# Tuning a nanobody against a SUKH-3 immunity protein

The target is the SUKH-3 immunity protein of a toxin-antitoxin system from an unclassified Hymenobacter.

Target sequence, possibly a single domain: MHHLLVEAGWHANRTVELSHCQVPASTVAGWPPAVLAFLSEFGGLMLYFIRRDDSIAYLHFDVVRAHQNATGYPLADYAFRAGELALYIIGQAYTENLLLLMSATGQVYGGYEECLYAIAGNGETAIEAICLDLPFREIP

Starting nanobody, numbered sequentially along the chain like the target: QVQLVESGGGLVQPGRSLRLSCAASGYSVSTLDMAWYRQAPGKQRELVASIYSNGIIGYADSVKGRFTISRDNGKNTVYLQMNSLKPEDTAVYYCNVLNPPYWGQGTQVTVSS

In silico complex, binder last:
Amino acid sequence: MHHLLVEAGWHANRTVELSHCQVPASTVAGWPPAVLAFLSEFGGLMLYFIRRDDSIAYLHFDVVRAHQNATGYPLADYAFRAGELALYIIGQAYTENLLLLMSATGQVYGGYEECLYAIAGNGETAIEAICLDLPFREIP
Amino acid sequence: QVQLVESGGGLVQPGRSLRLSCAASGYSVSTLDMAWYRQAPGKQRELVASIYSNGIIGYADSVKGRFTISRDNGKNTVYLQMNSLKPEDTAVYYCNVLNPPYWGQGTQVTVSS
């Protein structure tokens, strides 16, 4: 997994200026610290991996693209079912089939239509779980 | 673009109440997922309460039962009614749109004898 990050452009102490990712500075200033810290390190990365069925999939943290693809997603219902006051869009997984969401404390969830999944307790663990194609716990 | 203006903060004694207002312009509050955050000196911002366009409401455990979030579509305003205020509620209170985040300027609430 570490080599996938490096190939995508990650390095230790990576910090991106999110305004260069077309995210307005006022929006960046509005993110909770956990979301800002994650997107400052991983924002804009796209990681390709091969799934068990030999298909190629990707995971990305392009917030603008994820927002554009999230139109009509039931974010309120996701937050309620997860027991979270709010969920913030951070990216997409499995070739844009799963919307990635982070809570103010860094908990990561995945949403697809009415389905909601608990992925990991933090962003780095979520990246590992997705790239390893691990199963996720469905939240009813 | 959404513009958010908070008001209603001030200095009050413990046990008293305040009502904060967040007036929105540019979009109808009936279509927005909105929240109140607070930030005390030297602390990280924390989510206090949320109200979604579909009517779902949430509260942080520290304020549950004392604070009430509501929406008045006619005034395009979201409110936070804060009852039984405690010194630990002292903070700058911000209203916000959740996705993408957009913030107001904040209003100071000070609970002190």

Every structure and every verdict on binding here comes from computation, not measurement.

## The CDR3 loop

The first mutant combined N99G and P100M. The binder's Asn99 had rested against target Leu75 and Ile89 and hydrogen-bonded to the backbone of Leu87 and Ile89, while its Pro100 lay against target His67. When assessed, the mutant was predicted to underperform the parent sequence, meaning the best design so far, by a wide margin. No reliable bound structure emerged. Adding a glycine and removing a proline may have loosened the loop, but neither change could be blamed alone.

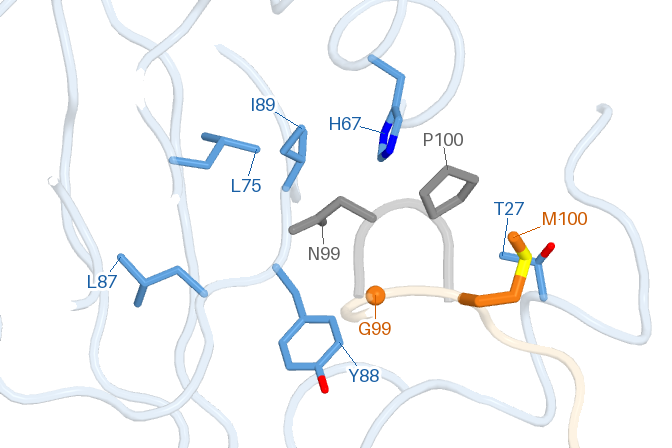
N99G and P100M overlaid on the parent pose near target His67, Leu75, Leu87 and Ile89, with old side chains gray, new ones orange and target residues blue. Throughout, dashed lines are the polar contacts of just the one model drawn; the text counts only contacts that most of the models share.

The next mutant carried only P100D, replacing the proline beside target His67. The takeaway was that predicted binding deteriorated sharply. Its placement on the target was uncertain, so contacts offered no explanation. Proline restricts backbone rotation, and CDR3 may have depended on that stiffness.

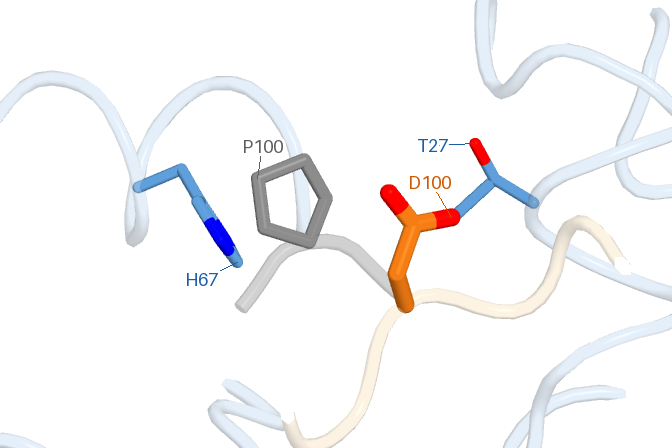
P100D overlaid on the parent pose, with target Thr27 and His67.

## CDR2 and target Leu85

G58E put a glutamate where the binder's Gly58 had only grazed target Leu85. Once it was introduced, the nanobody was predicted to be a much weaker binder, with no dependable docked position. There may have been little room for a side chain, and a negative charge near target Glu84 could have added to the cost.

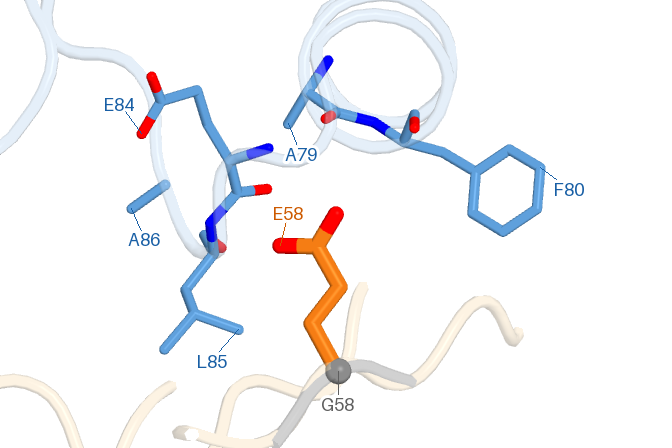
G58E overlaid on the parent pose, with target Phe80, Glu84 and Leu85.

S50H replaced a binder serine that hydrogen-bonded to the backbone of target Leu85. The predicted effect was far weaker binding. The complex could not be modelled with confidence, perhaps because a histidine ring was too large to sit so close to the target's main chain.

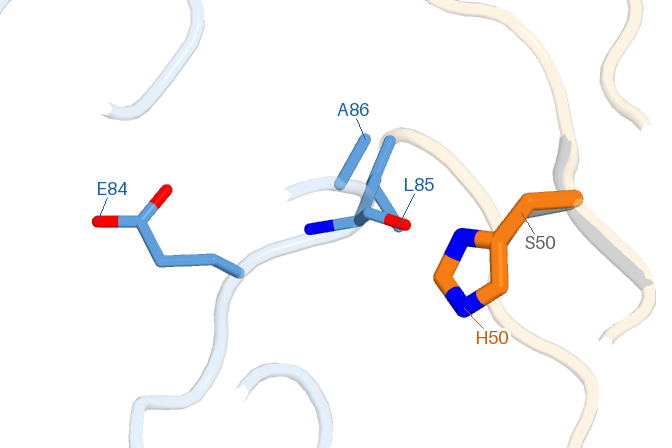
S50H overlaid on the parent pose, with target Glu84, Leu85 and Ala86.

S50T and Y52S came together. The binder's Ser50 and Tyr52 had both hydrogen-bonded to the backbone of target Leu85, and Tyr52 had also covered target Ala76 and Ala79. On assessment, this mutant was predicted to outperform the parent sequence, and both changes were carried forward.

Thr50 merely brushed target Leu85 and Ser52 merely brushed Ala76, but the whole nanobody shifted. Its framework Tyr37 now met target Gly30, and its Trp103 lay against target Ser26 and hydrogen-bonded to that residue's backbone. The binder lost a hydrogen bond from Arg45 to the backbone of target Ala29, along with packing of Ile56 on target Ala76 and of Leu98 on target Ala86. Removing the bulky tyrosine may have allowed a better overall seating, although the two changes were never separated.

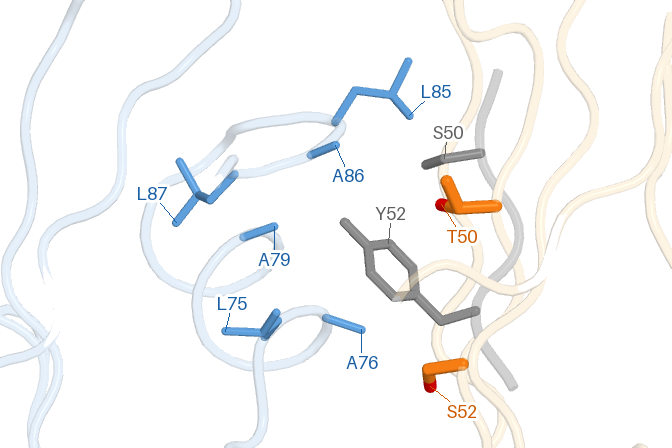
S50T and Y52S, with target Ala76, Ala79 and Leu85.

## CDR1 and CDR3 at the target's helices

The next mutant paired D33L with P101L. In the new parent sequence, Asp33 made glancing contact with target Ala76, and Pro101 sat against target Thr27. The takeaway here was a steep decline in predicted binding. No trustworthy complex was obtained. Losing a polar group in CDR1 or a rigid residue in CDR3 could each have been responsible.

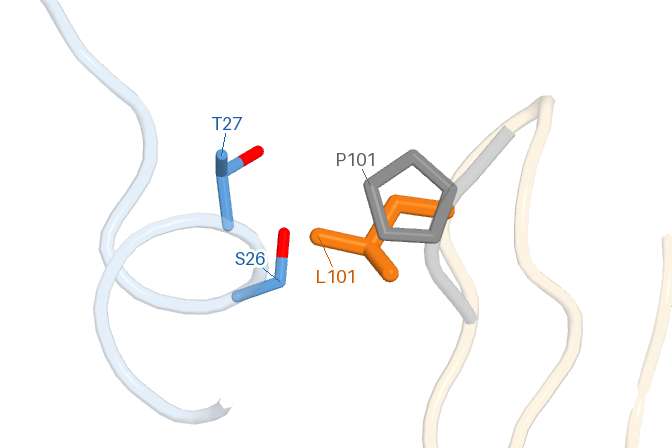
P101L overlaid on the parent pose, with target Ser26 and Thr27.

N99G was then tried alone, removing the binder side chain that leaned on target Leu75. With it in place, the nanobody was predicted to be a far weaker binder, and its position was unresolved. Glycine offers no side chain for packing and makes a loop more flexible, and either effect could have mattered.

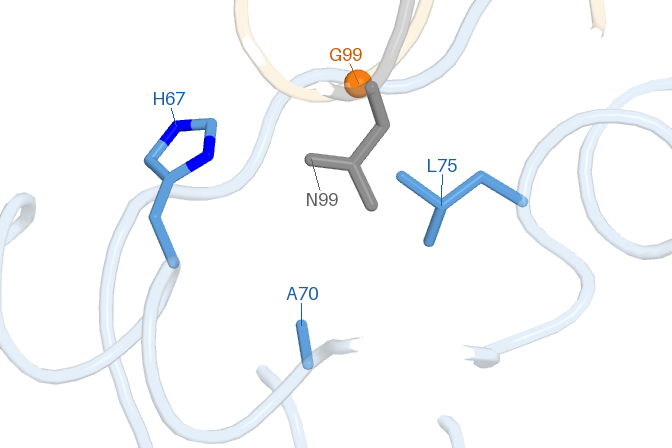
N99G overlaid on the parent pose, with target His67, Ala70 and Leu75.

## CDR2 along target Ala76 to Leu85

G58F placed an aromatic ring at the binder glycine that skimmed target Leu85. Its expected effect was to weaken binding greatly, and no convincing pose was found. Phenylalanine and leucine usually pack well together, so this result, alongside G58E, suggested a shortage of space more than a problem of charge.

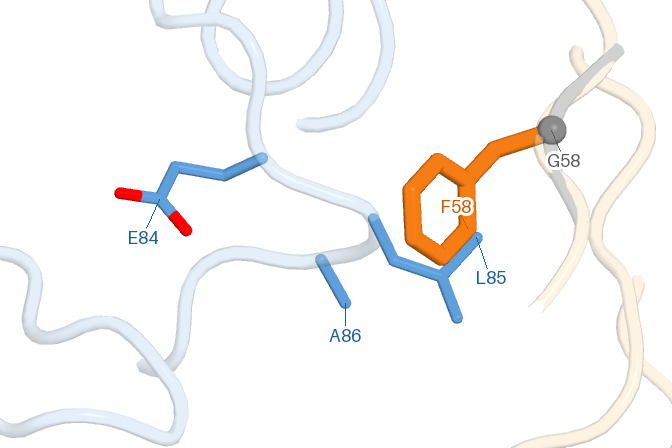
G58F overlaid on the parent pose, with target Glu84, Leu85 and Ala86.

S52R and G58P altered two small binder residues, Ser52 in light contact with target Ala76 and Gly58 in light contact with target Leu85. Assessed together, they left the mutant predicted to fall far short of the parent sequence. The model gave no firm arrangement to inspect. Arginine might have crowded the interface, or proline might have distorted the backbone at the end of CDR2.

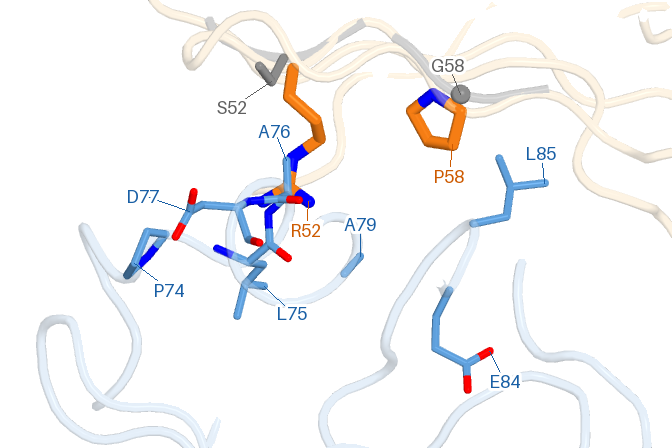
S52R and G58P overlaid on the parent pose, with target Ala76, Asp77 and Leu85.

I56R exchanged a binder isoleucine that rested on target Phe80. The takeaway was that predicted binding improved, and this mutant became the parent sequence. Arg56 kept the contact with Phe80 and added a salt bridge to target Asp77. Elsewhere, the binder's Asn99 gained a hydrogen bond to target His67. Arginine probably suited the site because its long side chain could lie against an aromatic ring while its charged tip reached the neighbouring acid.

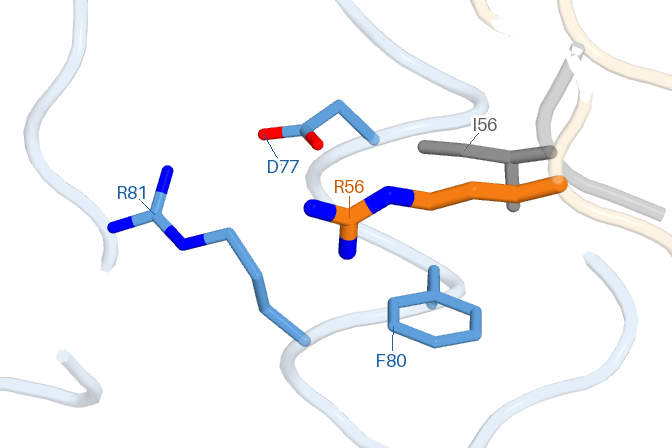
I56R, with target Asp77, Phe80 and Arg81.

## Contacts around target His67 to Leu85

N99V replaced the binder asparagine that now hydrogen-bonded to target His67 and touched Leu75. Once valine was introduced, the nanobody was predicted to be a weaker binder, so Asn99 stayed. Val99 nestled against target Ala70, Leu75 and Ile89 but lost the hydrogen bond. The binder's Asp33 gained one to the backbone of target Ala76, and its Asn54 gained one to target Asp77. These added contacts did not explain the decline. Possibly a short, branched side chain fitted the loop poorly.

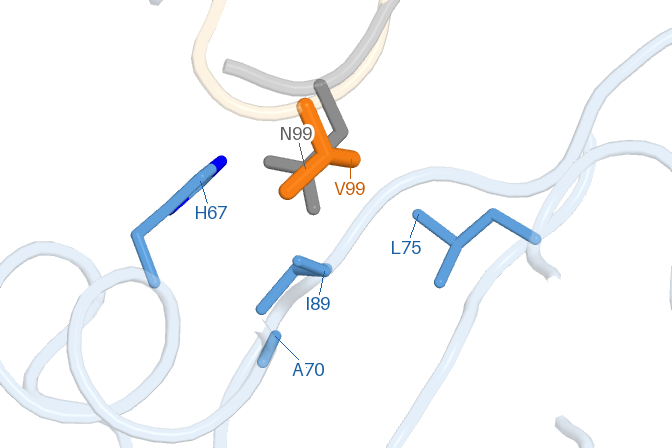
N99V, with target His67, Ala70, Leu75 and Ile89.

Another mutant combined the reversion R56I with P100M. The binder's Arg56 had engaged target Asp77 and Phe80, whereas Pro100 no longer had any consistent target contact. The computed effect was much weaker binding, with no well-defined complex. Isoleucine could not form the salt bridge, but earlier designs had docked with Ile56. That cast suspicion on the loss of proline as well, without proving its role.

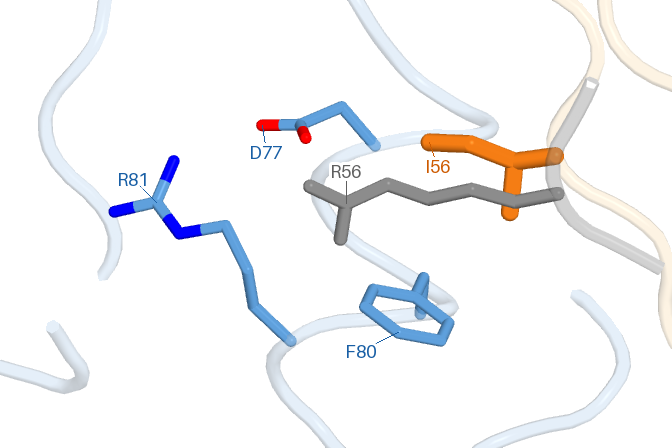
R56I, with target Asp77, Phe80 and Arg81.

T50V and G58R were made together, where the binder's Thr50 now pressed on target Leu85 and Gly58 just reached it. On assessment, the mutant was predicted to trail the parent sequence badly and could not be placed reliably. Valine resembles threonine in shape but lacks the hydroxyl, while arginine adds considerable bulk. The earlier results at position 58 made arginine the likelier cause, though this pair could not settle the matter.

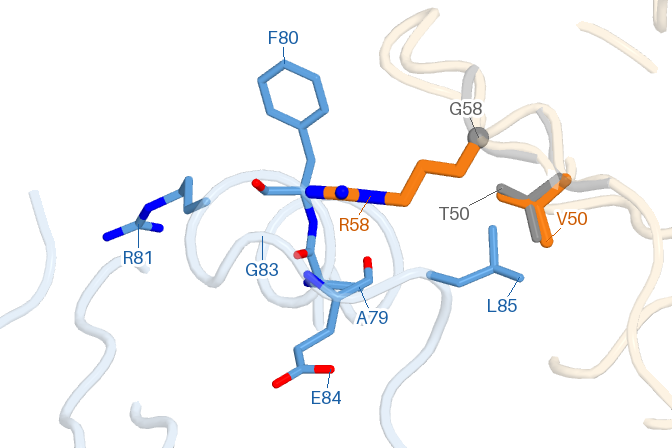
T50V and G58R overlaid on the parent pose, with target Phe80, Glu84 and Leu85.

D33S shortened the CDR1 aspartate, which by now sat against target Ala76. The takeaway was a large loss of predicted binding, with no secure pose. That single contact hardly explained so big an effect. The carboxylate may have helped organize the binder's own loops in a way serine could not.

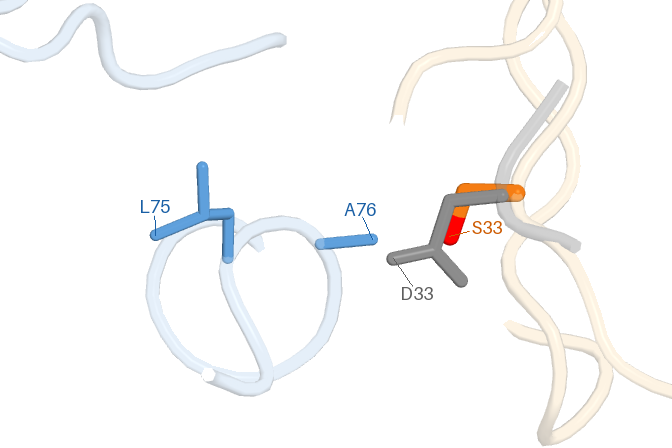
D33S overlaid on the parent pose, with target Leu75 and Ala76.

R56W replaced the binder arginine that paired with target Asp77 and lay on Phe80. With tryptophan introduced, the nanobody was expected to be a much weaker binder, and its docking became uncertain. Tryptophan cannot form a salt bridge, and its broad, rigid rings may have fitted less easily than either arginine or isoleucine.

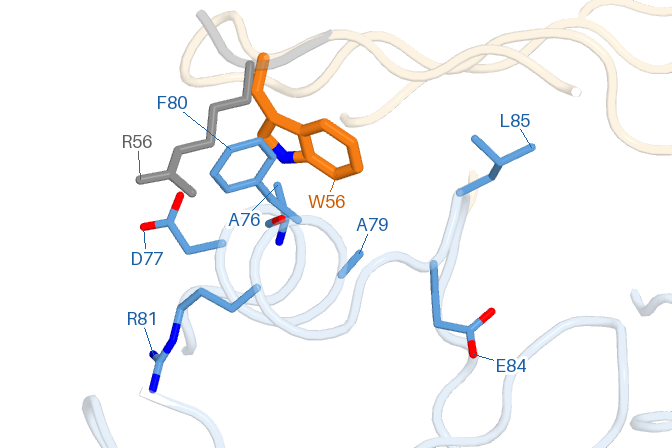
R56W, with target Ala76, Asp77, Phe80 and Leu85.

G58T added a small branched side chain to the binder glycine at the edge of target Leu85. The predicted effect was weaker binding, and Gly58 was retained. Thr58 did pack against Leu85. The binder's Asp33 also gained a hydrogen bond to the backbone of target Ala76, while its Ser52 and Arg56 packed against target Ala76 and Asp77, respectively. The contacts alone did not account for the loss. Its being milder than with glutamate or phenylalanine was consistent with a tight space where even threonine caused strain.

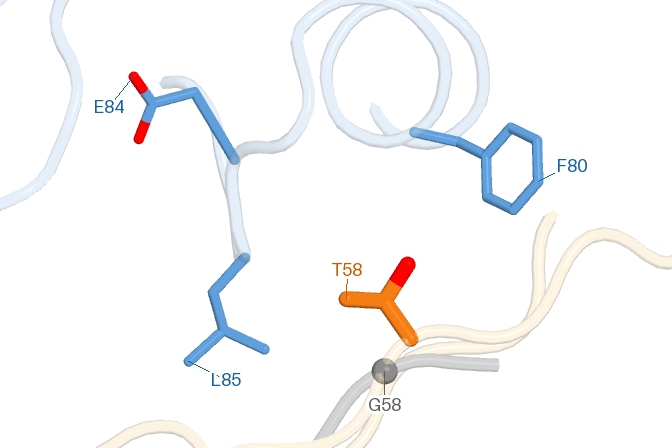
G58T, with target Phe80, Glu84 and Leu85.

## CDR3 beside target Leu75

N99Y put a tyrosine in place of the binder asparagine that bonded to target His67 and touched Leu75. When assessed, the mutant was predicted to outperform the parent sequence, and it took over that role. Tyr99 gave up the His67 bond, packed against target Leu75 and Ala76, and hydrogen-bonded to the backbone of target Leu87. Tyrosine offers both a broad nonpolar face and a polar tip, a combination that probably suited this patch and that glycine and valine lacked.

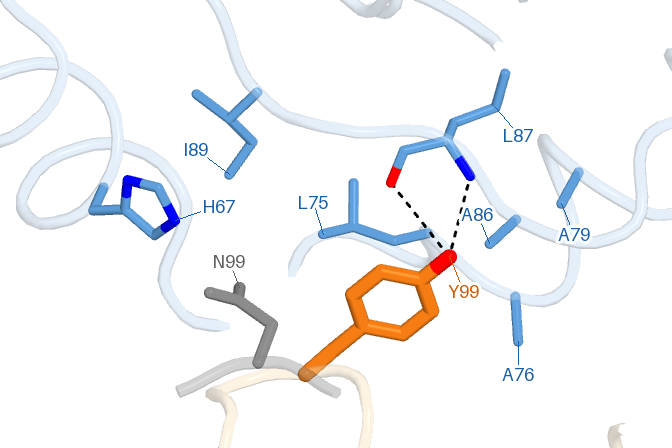
N99Y, with target His67, Leu75, Ala76 and Leu87.

Y99K replaced that tyrosine, which covered target Leu75 and Ala76 and bonded to the Leu87 backbone. The takeaway was that predicted binding deteriorated severely, leaving no credible pose, so Tyr99 stayed. Lysine has length but no ring, and it probably brought a charge into largely nonpolar surroundings.

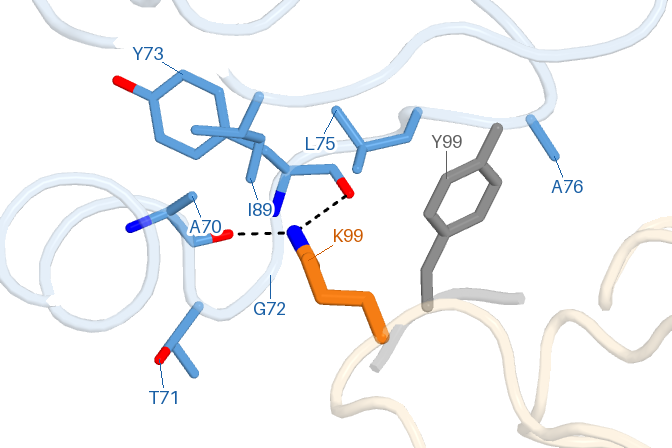
Y99K overlaid on the parent pose, with target Ala70, Leu75, Ala76 and Ile89.

## What the target wants from a binder

The best design carried S50T, Y52S, I56R and N99Y. It had a confidently modelled interface and was predicted to bind far better than the starting nanobody.

Final sequence: QVQLVESGGGLVQPGRSLRLSCAASGYSVSTLDMAWYRQAPGKQRELVATISSNGRIGYADSVKGRFTISRDNGKNTVYLQMNSLKPEDTAVYYCNVLYPPYWGQGTQVTVSS

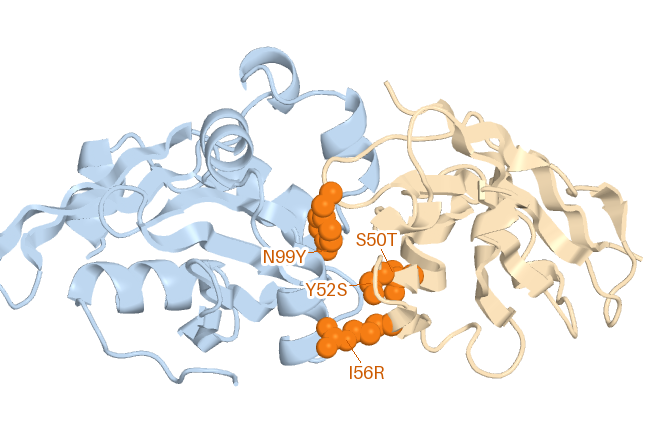
The final complex, with the target pale blue, the binder pale orange and side chains that differ from the start shown as orange spheres.

The predictions favored two side chains that combine packing with a polar interaction. One was arginine at binder position 56, lying on target Phe80 and pairing with Asp77. The other was tyrosine at position 99, covering target Leu75 and Ala76 and bonding to the Leu87 backbone. They also favored keeping the binder's Asp33 against target Ala76, the small Thr50 and Ser52 as a pair, and glycine at 58.

The framework carried much of the remaining interface, although it was never varied. The binder's Tyr37 touched target Gly30 and hydrogen-bonded to Tyr88, and its Leu47 met target Leu85. Its Trp103 lay across target Ser26, Ala29 and Gly30, with a hydrogen bond to the Ser26 backbone. In CDR3, Pro101 rested on target Ser26 and Thr27. Both CDR3 prolines appeared worth keeping, though only Pro100 was changed alone.

The predictions argued against added bulk at binder position 58, histidine at 50, serine at 33, tryptophan at 56, aspartate at 100, and glycine, valine or lysine at 99. Extra contacts did not guarantee tighter predicted binding, and the modelled interface appeared to do best with small residues near target Leu85 and larger ones where they could both pack and make a polar bond.